# Designing a minibinder against an SMI1/KNR4 family protein

An arginine sits next to a proline on a loop of our target, an SMI1/KNR4 family protein from Cystobacterineae. Nearby lie a helix rich in acidic residues and the exposed face of several strands. Against this surface we set a 64-residue minibinder. The structures and binding effects described here are a computer model's presumably reasonable guesses, not measurements.

Target sequence: MLGATQLPVLEVKGPQRFTAPEELLDAAEKALGVTLPGSYREFAKRYGFGEVGGMFTVHVPVPAGAQPGCAGLVGLSRELAGELVEDVDRQALDLRPDGTPGLVRRLVPFGTSSNGDVMAWDPAAASGPGELWIYLVSPRSGGVWRAAPNMAVFLAKAREPGLGGMMDRMRTRLPATFVPRPFTAG

Starting binder: KMTLREFKKKLEKEFKEYGLKYFYIEEKDGKLFLNFDYSGFDNEKKFDIYRVFRKEKREYLRKQ

Predicted complex (target, then binder):
Amino acid sequence: MLGATQLPVLEVKGPQRFTAPEELLDAAEKALGVTLPGSYREFAKRYGFGEVGGMFTVHVPVPAGAQPGCAGLVGLSRELAGELVEDVDRQALDLRPDGTPGLVRRLVPFGTSSNGDVMAWDPAAASGPGELWIYLVSPRSGGVWRAAPNMAVFLAKAREPGLGGMMDRMRTRLPATFVPRPFTAG
Amino acid sequence: KMTLREFKKKLEKEFKEYGLKYFYIEEKDGKLFLNFDYSGFDNEKKFDIYRVFRKEKREYLRKQ
């Protein structure tokens, strides 16, 4: 997928005081034990921590000691991964259409939505060179959805009616905006 | 064994801390879903409300 997919341009609404440098991305990659997808790295370096389309919050690595600690990618990912495993263990999660218990146990969360959805990579599901499939685990719409092959496609689908079919969502489409979220660097 | 009423009471207590007064639980295909009016909540609070719901739902299901 070299040069085939480019991140959509987002209008930044507000002060952009932080973007994630390569050093923090590399450290997060080691801490999580997953190769961070190239499109996500590009997003994190260009936009940072914040909300896309008023709905999705993308977490990125933040400096050590940052508050709240869950602002950072690694802390968020570990907490949510544990919760997803518990959801599967309790059969509290609808896995249709694209989920299995094994898939959900593998997911590496990296973002959230205002409807309680979890954005996550499947580290076993390469979608192209340096890319992993993005899944949405949706407590409100129900199910586990294979949403997009990379961050650029995810952002493009978010602009489409019904979120481009990334999950079961009628008529929703999102603006091309990024709203940086603050955190205290410690 | 936890009853549905007890489950809802636990949610009412926890949701009070988020300022969520009115909500309802929908049962569909044997699964429980949370519904509430989003007015007055930023996206972080909405996500946290759903996290509380999922946490308490796991506990409720464990006690069945």

The binder makes most of its contacts through its second helix, with a few from its second strand and a loop. Every substitution is in the binder, and each mutant is built on and compared with the parent sequence, the best design up to that point.

## The arginine loop and the acidic helix

Binder Asn35, on the second strand, just grazes target Arg140. Hypothetically, would p.Asn35Phe make binding worse or better?

Result: Worse, by prediction. The mutant cannot be placed on the target with confidence. An aromatic ring may be too bulky here, and it lacks the amide that could accept a hydrogen bond from arginine.

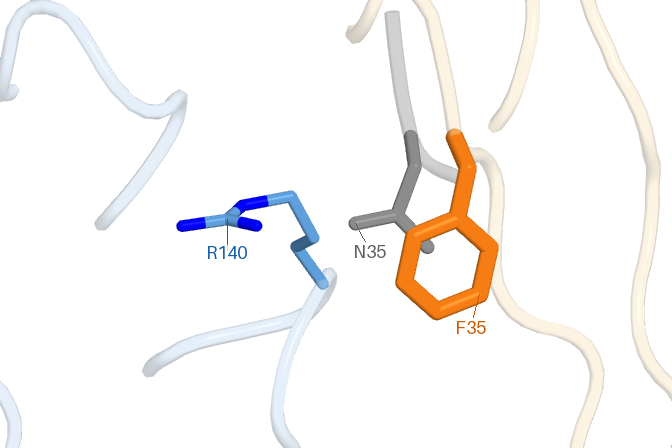
The p.Asn35Phe substitution beside target Arg140, with the old side chain gray, the new one orange and target residues blue, as in all the close-ups. The close-ups each come from a single predicted structure, whose polar contacts are dashed; the description keeps to bonds found in a majority of the models.

Binder Arg58 lies against target Glu83, Glu86, Asp87 and Arg90, forming salt bridges with Glu86 and Asp87. Might p.Arg58Leu be expected to bind more poorly?

Result: Yes, poorer binding is expected. No reliable pose emerges. Leucine cannot pair with either carboxylate, which probably makes it a poor fit for so charged a surface.

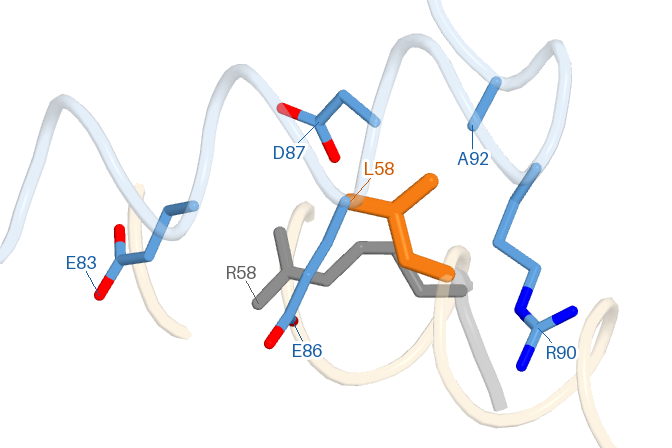
The p.Arg58Leu mutant laid onto the parent's pose, near target Glu83, Glu86, Asp87 and Arg90.

One helical turn earlier, binder Arg54 forms a salt bridge with target Glu83 and rests against Pro139. Does p.Arg54Gln weaken predicted binding?

Result: Yes, it does. The binder's position becomes uncertain. Glutamine is polar but shorter and neutral, so this spot likely calls for charge or reach.

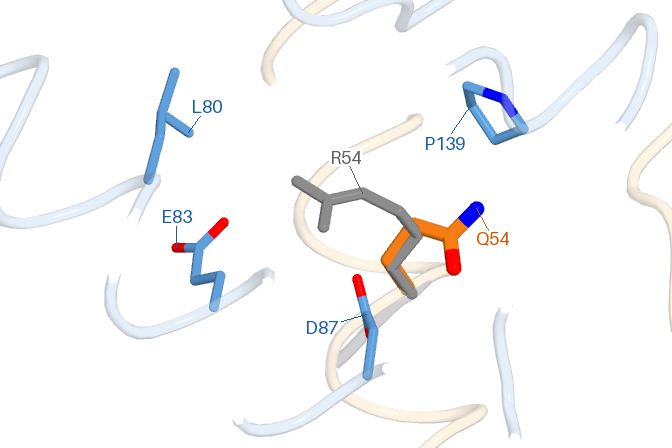
The p.Arg54Gln mutant overlaid on the parent's pose, with target Leu80, Glu83, Asp87 and Pro139.

Binder Tyr50 touches target Asn115, Gly116 and Arg140, hydrogen bonding to the last, while binder Arg62 sits against the like-charged target Arg90. Would changing both, along with Asn35 and Arg58, in p.Asn35Ala/p.Tyr50Gln/p.Arg58Lys/p.Arg62Glu disrupt modelled binding?

Result: Yes, binding is disrupted. There is no dependable complex to inspect. Glutamate facing Arg90 looks sensible on paper, but any benefit may be outweighed by losing the tyrosine ring or Arg58's broad charged tip.

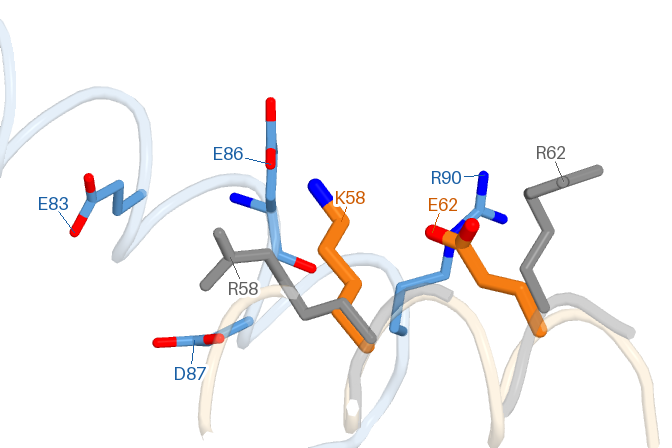
The p.Arg58Lys and p.Arg62Glu substitutions laid onto the parent's pose, facing target Glu83, Glu86, Asp87 and Arg90.

## The strand face and its surroundings

Binder Glu44 forms a salt bridge with target Arg181, and binder Phe47 nestles against target Leu80, Thr112 and Gly116. With Tyr50 changed as well, is p.Glu44Lys/p.Phe47Leu/p.Tyr50Gln predicted to attach better than before?

Result: No, it should attach less well. The model finds no convincing placement. Two aromatic rings disappear and a positive charge arrives where it would face Arg181, and any of these could be responsible.

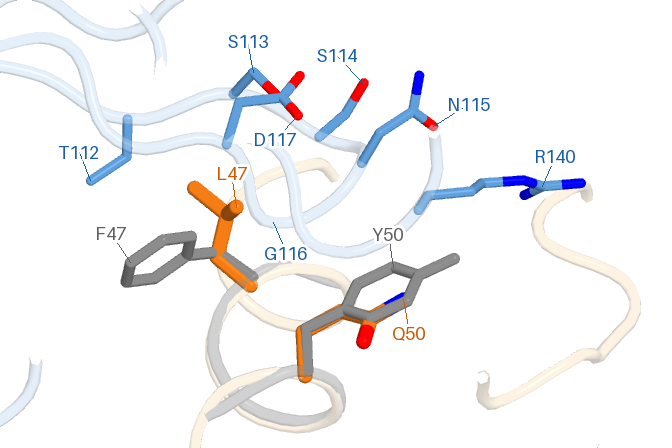
The p.Phe47Leu and p.Tyr50Gln substitutions overlaid on the parent's pose, by target Thr112, Asn115, Gly116 and Arg140.

The next mutant alters binder Phe47 and the three binder arginines that face target Glu83, Glu86, Asp87 and Arg90. Hypothetically, would p.Phe47Tyr/p.Arg54Met/p.Arg58Gln/p.Arg62Leu bind worse or better?

Result: Worse, in the prediction. The pose is again unreliable. Neutralizing positions 54 and 58 could be enough, judging by the single mutants, so we learn little about tyrosine at 47.

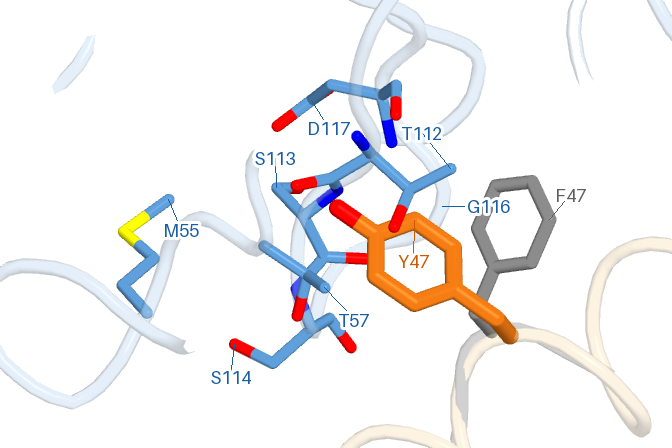
The p.Phe47Tyr substitution laid onto the parent's pose, near target Met55, Thr57, Thr112 and Gly116.

Binder Glu44 has target Arg181 as its one partner, through both packing and a salt bridge. Might p.Glu44Leu be expected to bind more poorly?

Result: No; it should bind far better, and it becomes the parent sequence. Leu44 stays against Arg181 and also meets target Thr57. Threonine's methyl group and arginine's hydrocarbon stem offer nonpolar surface, and covering it is probably worth more than an exposed salt bridge.

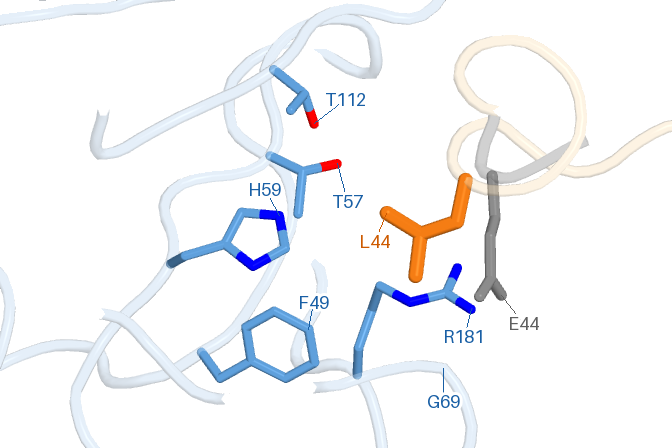
The p.Glu44Leu substitution among target Phe49, Thr57, His59, Thr112 and Arg181.

Binder Lys46 touches target Ser114 and binder Leu61 touches target Ala92, while binder Lys45 and Glu56 have no lasting target contact. Does p.Lys45Glu/p.Lys46Gln/p.Glu56Ala/p.Leu61Ile weaken predicted binding?

Result: No, it strengthens it, and all four substitutions join the parent sequence. Gln46 and Ile61 keep the same partners, Glu45 and Ala56 gain none, and binder Lys57 loses a hydrogen bond to the backbone of target Ala92. The contacts do not explain the gain, and no single substitution can claim it.

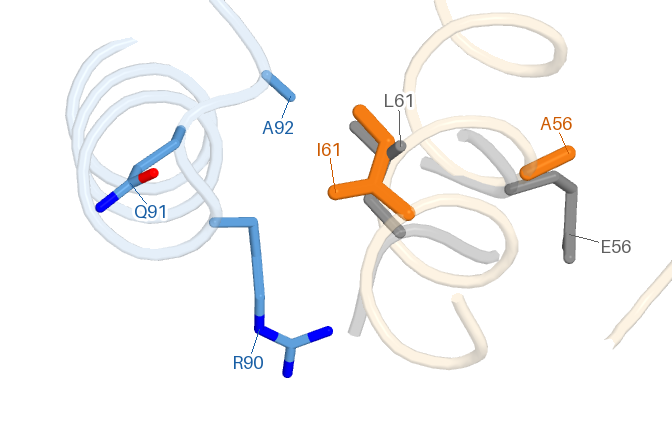
The p.Leu61Ile and p.Glu56Ala substitutions, with target Arg90, Gln91 and Ala92.

Binder Leu44 now lies against target Thr57 and Arg181. Would p.Leu44Tyr disrupt modelled binding?

Result: Yes, binding is severely disrupted. Tyr44 still meets Arg181 but loses Thr57. A long, rigid ring with a polar tip apparently cannot settle where the compact leucine does.

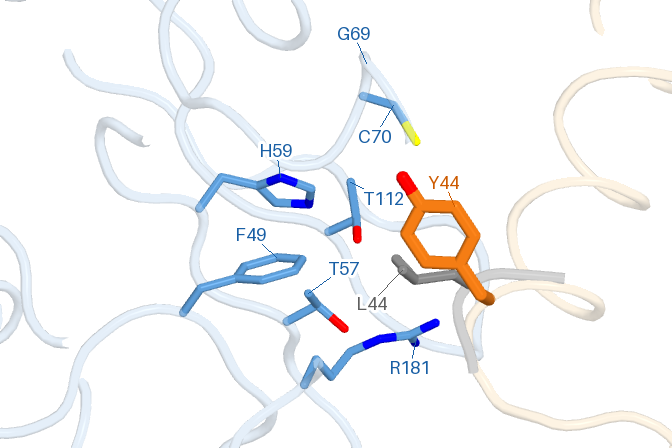
The p.Leu44Tyr substitution near target Phe49, Thr57, His59 and Arg181.

## Charged partners across the interface

Binder Arg51 forms salt bridges with target Glu79 and Glu83 and leans on Leu80. Is p.Arg51Phe predicted to attach better than before?

Result: No, it should attach far less well. No trustworthy pose remains. A ring might suit Leu80, but it would leave both glutamates without this positive partner.

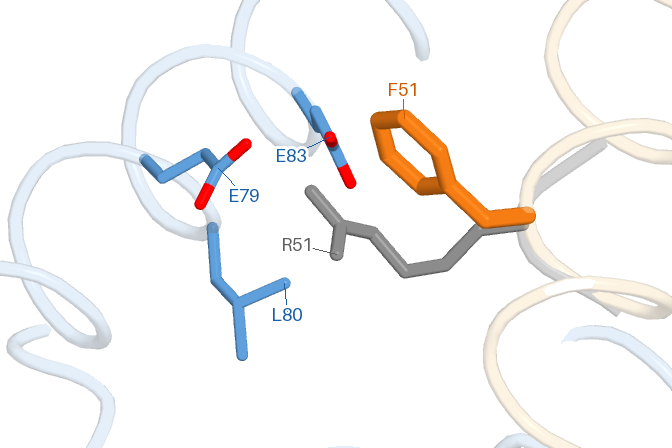
The p.Arg51Phe mutant overlaid on the parent's pose, with target Glu79, Leu80 and Glu83.

Back at binder Leu44, between target Thr57 and Arg181, would p.Leu44Ser hypothetically make binding worse or better?

Result: Worse, as modelled. Ser44 misses Thr57 and only brushes Arg181. Binder Asp42 also loses a salt bridge with target Arg181, and binder Tyr50 its packing against target Arg140. Together with glutamate and tyrosine, serine suggests that this position prefers a medium-sized nonpolar side chain.

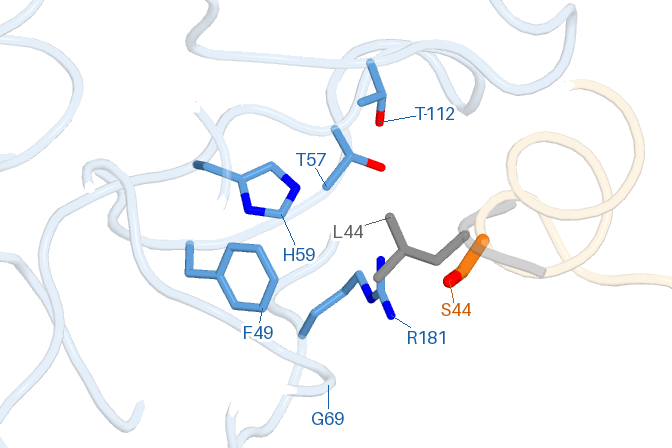
The p.Leu44Ser substitution, with target Thr57, His59, Thr112 and Arg181.

In the current parent sequence, binder Arg54 pairs with target Asp87 and still touches Pro139. Might p.Arg54Asn be expected to bind more poorly?

Result: Yes, much poorer binding is expected. Asn54 keeps Pro139 but has no salt bridge. Binder Leu34 loses its backbone hydrogen bond to target Arg140, and binder Arg58 its contact with target Arg90. As with glutamine, a neutral amide seems unable to replace a long, charged side chain.

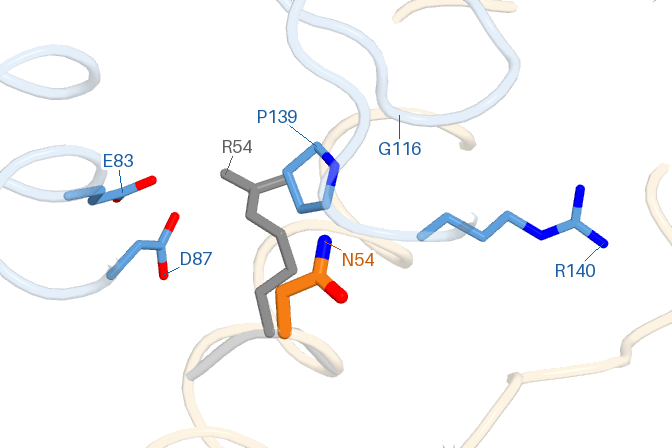
The p.Arg54Asn substitution near target Glu83, Asp87, Pro139 and Arg140.

## The binder's first helix and second strand

Binder Glu17, in the first helix, makes no lasting contact with the target. Does p.Glu17Lys weaken predicted binding?

Result: No, binding looks unaffected, and the parent sequence stays as it is. Lys17 finds no partner either, which probably explains why the charge reversal is tolerated. Binder Leu34's backbone bond to target Arg140 disappears at no evident cost.

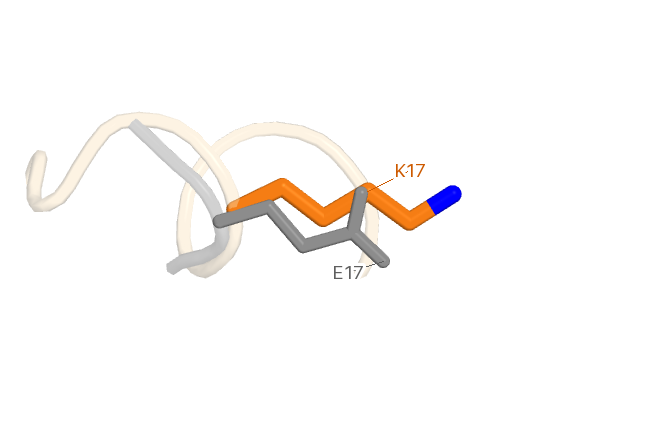
The p.Glu17Lys substitution, with no target residue close enough to be drawn.

Binder Leu4 and Tyr18 also lack steady target contacts, while binder Leu34 bonds to target Arg140 through its backbone. Would p.Leu4Ile/p.Tyr18Met/p.Leu34Val disrupt modelled binding?

Result: No, it enhances binding, and all three are carried forward. Val34 keeps the backbone bond, and Ile4 and Met18 gain no partners. The contacts leave this improvement unexplained. Valine's preference for strands or altered packing within the binder could contribute, but the substitutions are not tested separately.

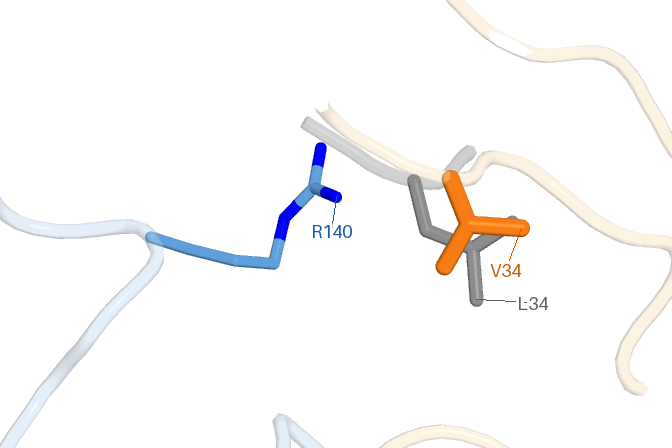
The p.Leu34Val substitution beside target Arg140.

## The central contacts and the binder's loop

Binder Phe33 skims target Pro139 and Arg140, and binder Phe47 now touches target Val118 as well as Leu80, Thr112 and Gly116. Binder Leu44 still meets target Thr57 and Arg181, and binder Arg51 still bridges target Glu79 and Glu83. Is p.Phe33Asp/p.Leu44His/p.Phe47Ser/p.Arg51Lys predicted to attach better than before?

Result: No, it should attach far less well. The model cannot settle on a complex. Replacing three nonpolar side chains with polar ones likely removes much of the packing, though the blame cannot be divided among the four changes.

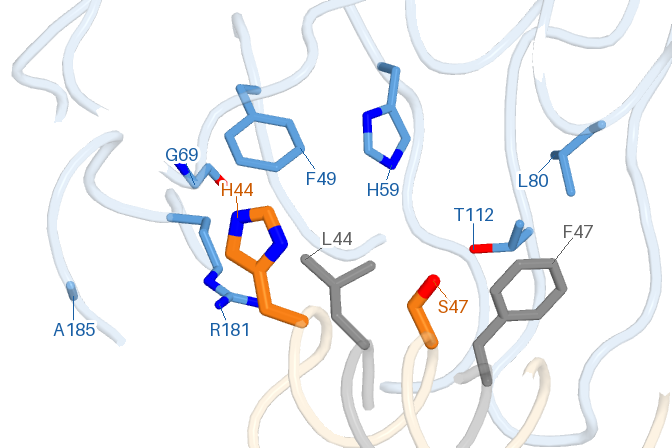
The p.Leu44His and p.Phe47Ser substitutions, with target Phe49, His59, Leu80, Thr112 and Arg181.

Binder Gln46 rests against target Ser114, and binder Phe33, Leu44 and Phe47 have the contacts just described. Hypothetically, would p.Phe33Asp/p.Leu44Tyr/p.Gln46Asn/p.Phe47Lys bind worse or better?

Result: Far worse, by prediction. Its placement is uncertain too. Tyrosine at 44 is already costly alone, and lysine at 47 would bring a charge to a largely nonpolar patch.

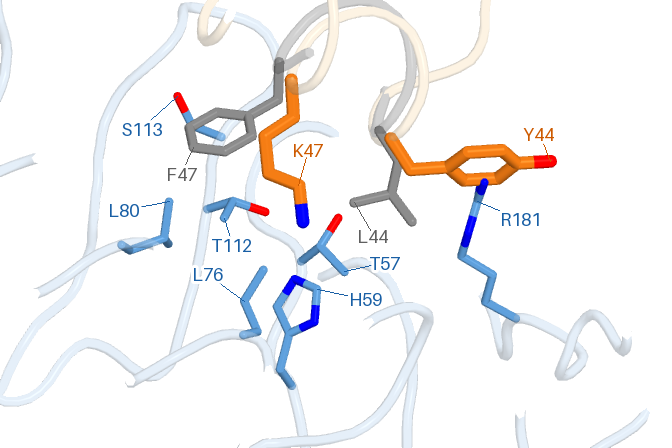
The p.Phe47Lys and p.Leu44Tyr substitutions laid onto the parent's pose, near target Thr57, Leu80, Thr112 and Arg181.

Binder Tyr38, in a loop, starts out hydrogen bonded to target Asn115 but by now only grazes it. Might p.Tyr38Ser be expected to bind more poorly?

Result: No; binding should be similar, and the parent sequence keeps its tyrosine. Ser38 has no steady target contact, which suggests the ring contributes little at this stage.

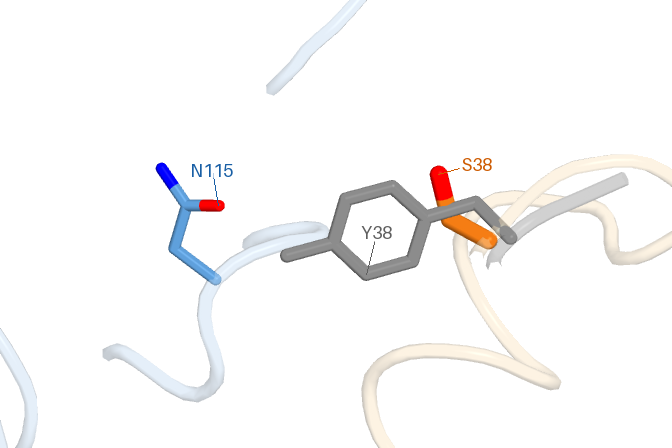
The p.Tyr38Ser substitution near target Asn115.

## What this target wants

The best design overall carries p.Leu4Ile/p.Tyr18Met/p.Leu34Val/p.Glu44Leu/p.Lys45Glu/p.Lys46Gln/p.Glu56Ala/p.Leu61Ile. It is predicted to bind far better than the starting binder, with a confidently modelled interface.

Final binder: KMTIREFKKKLEKEFKEMGLKYFYIEEKDGKLFVNFDYSGFDNLEQFDIYRVFRKAKREYIRKQ

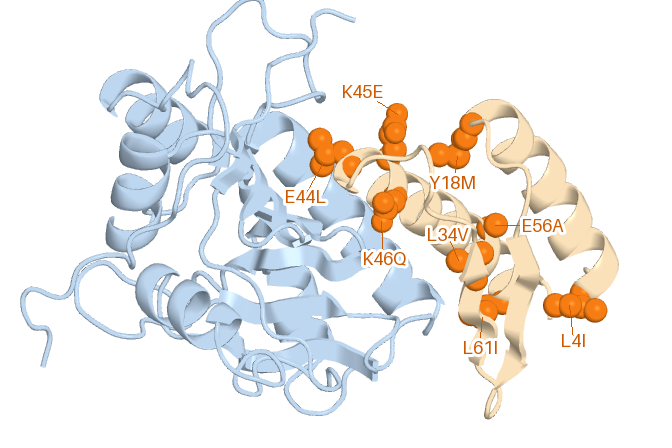
The whole final complex, with the target pale blue, the binder pale orange and the side chains that differ from the start as orange spheres.

The predictions favor a binder helix that is nonpolar where it meets the target's strands and positive where it meets the acidic helix. The clearest gain comes from leucine at binder position 44, against target Thr57 and Arg181. Binder Phe47 covers target Leu80, Thr112, Gly116 and Val118, and binder Tyr50 covers target Asn115, Gly116 and Arg140. Both rings seem worth keeping, although they are only ever changed alongside other residues.

Arginine is favored at binder positions 51, 54 and 58, pairing with target Glu79, Glu83, Glu86 and Asp87. Around this core, binder Asn35 hydrogen bonds to target Arg140, binder Asn43 hydrogen bonds to target Glu51, and binder Asp42 pairs with target Arg181. Binder positions 17 and 38 each tolerate the one change tried.

The predictions argue against neutral replacements for those three arginines, a bulky ring at binder position 35, and a charged, small polar or large aromatic side chain at binder position 44.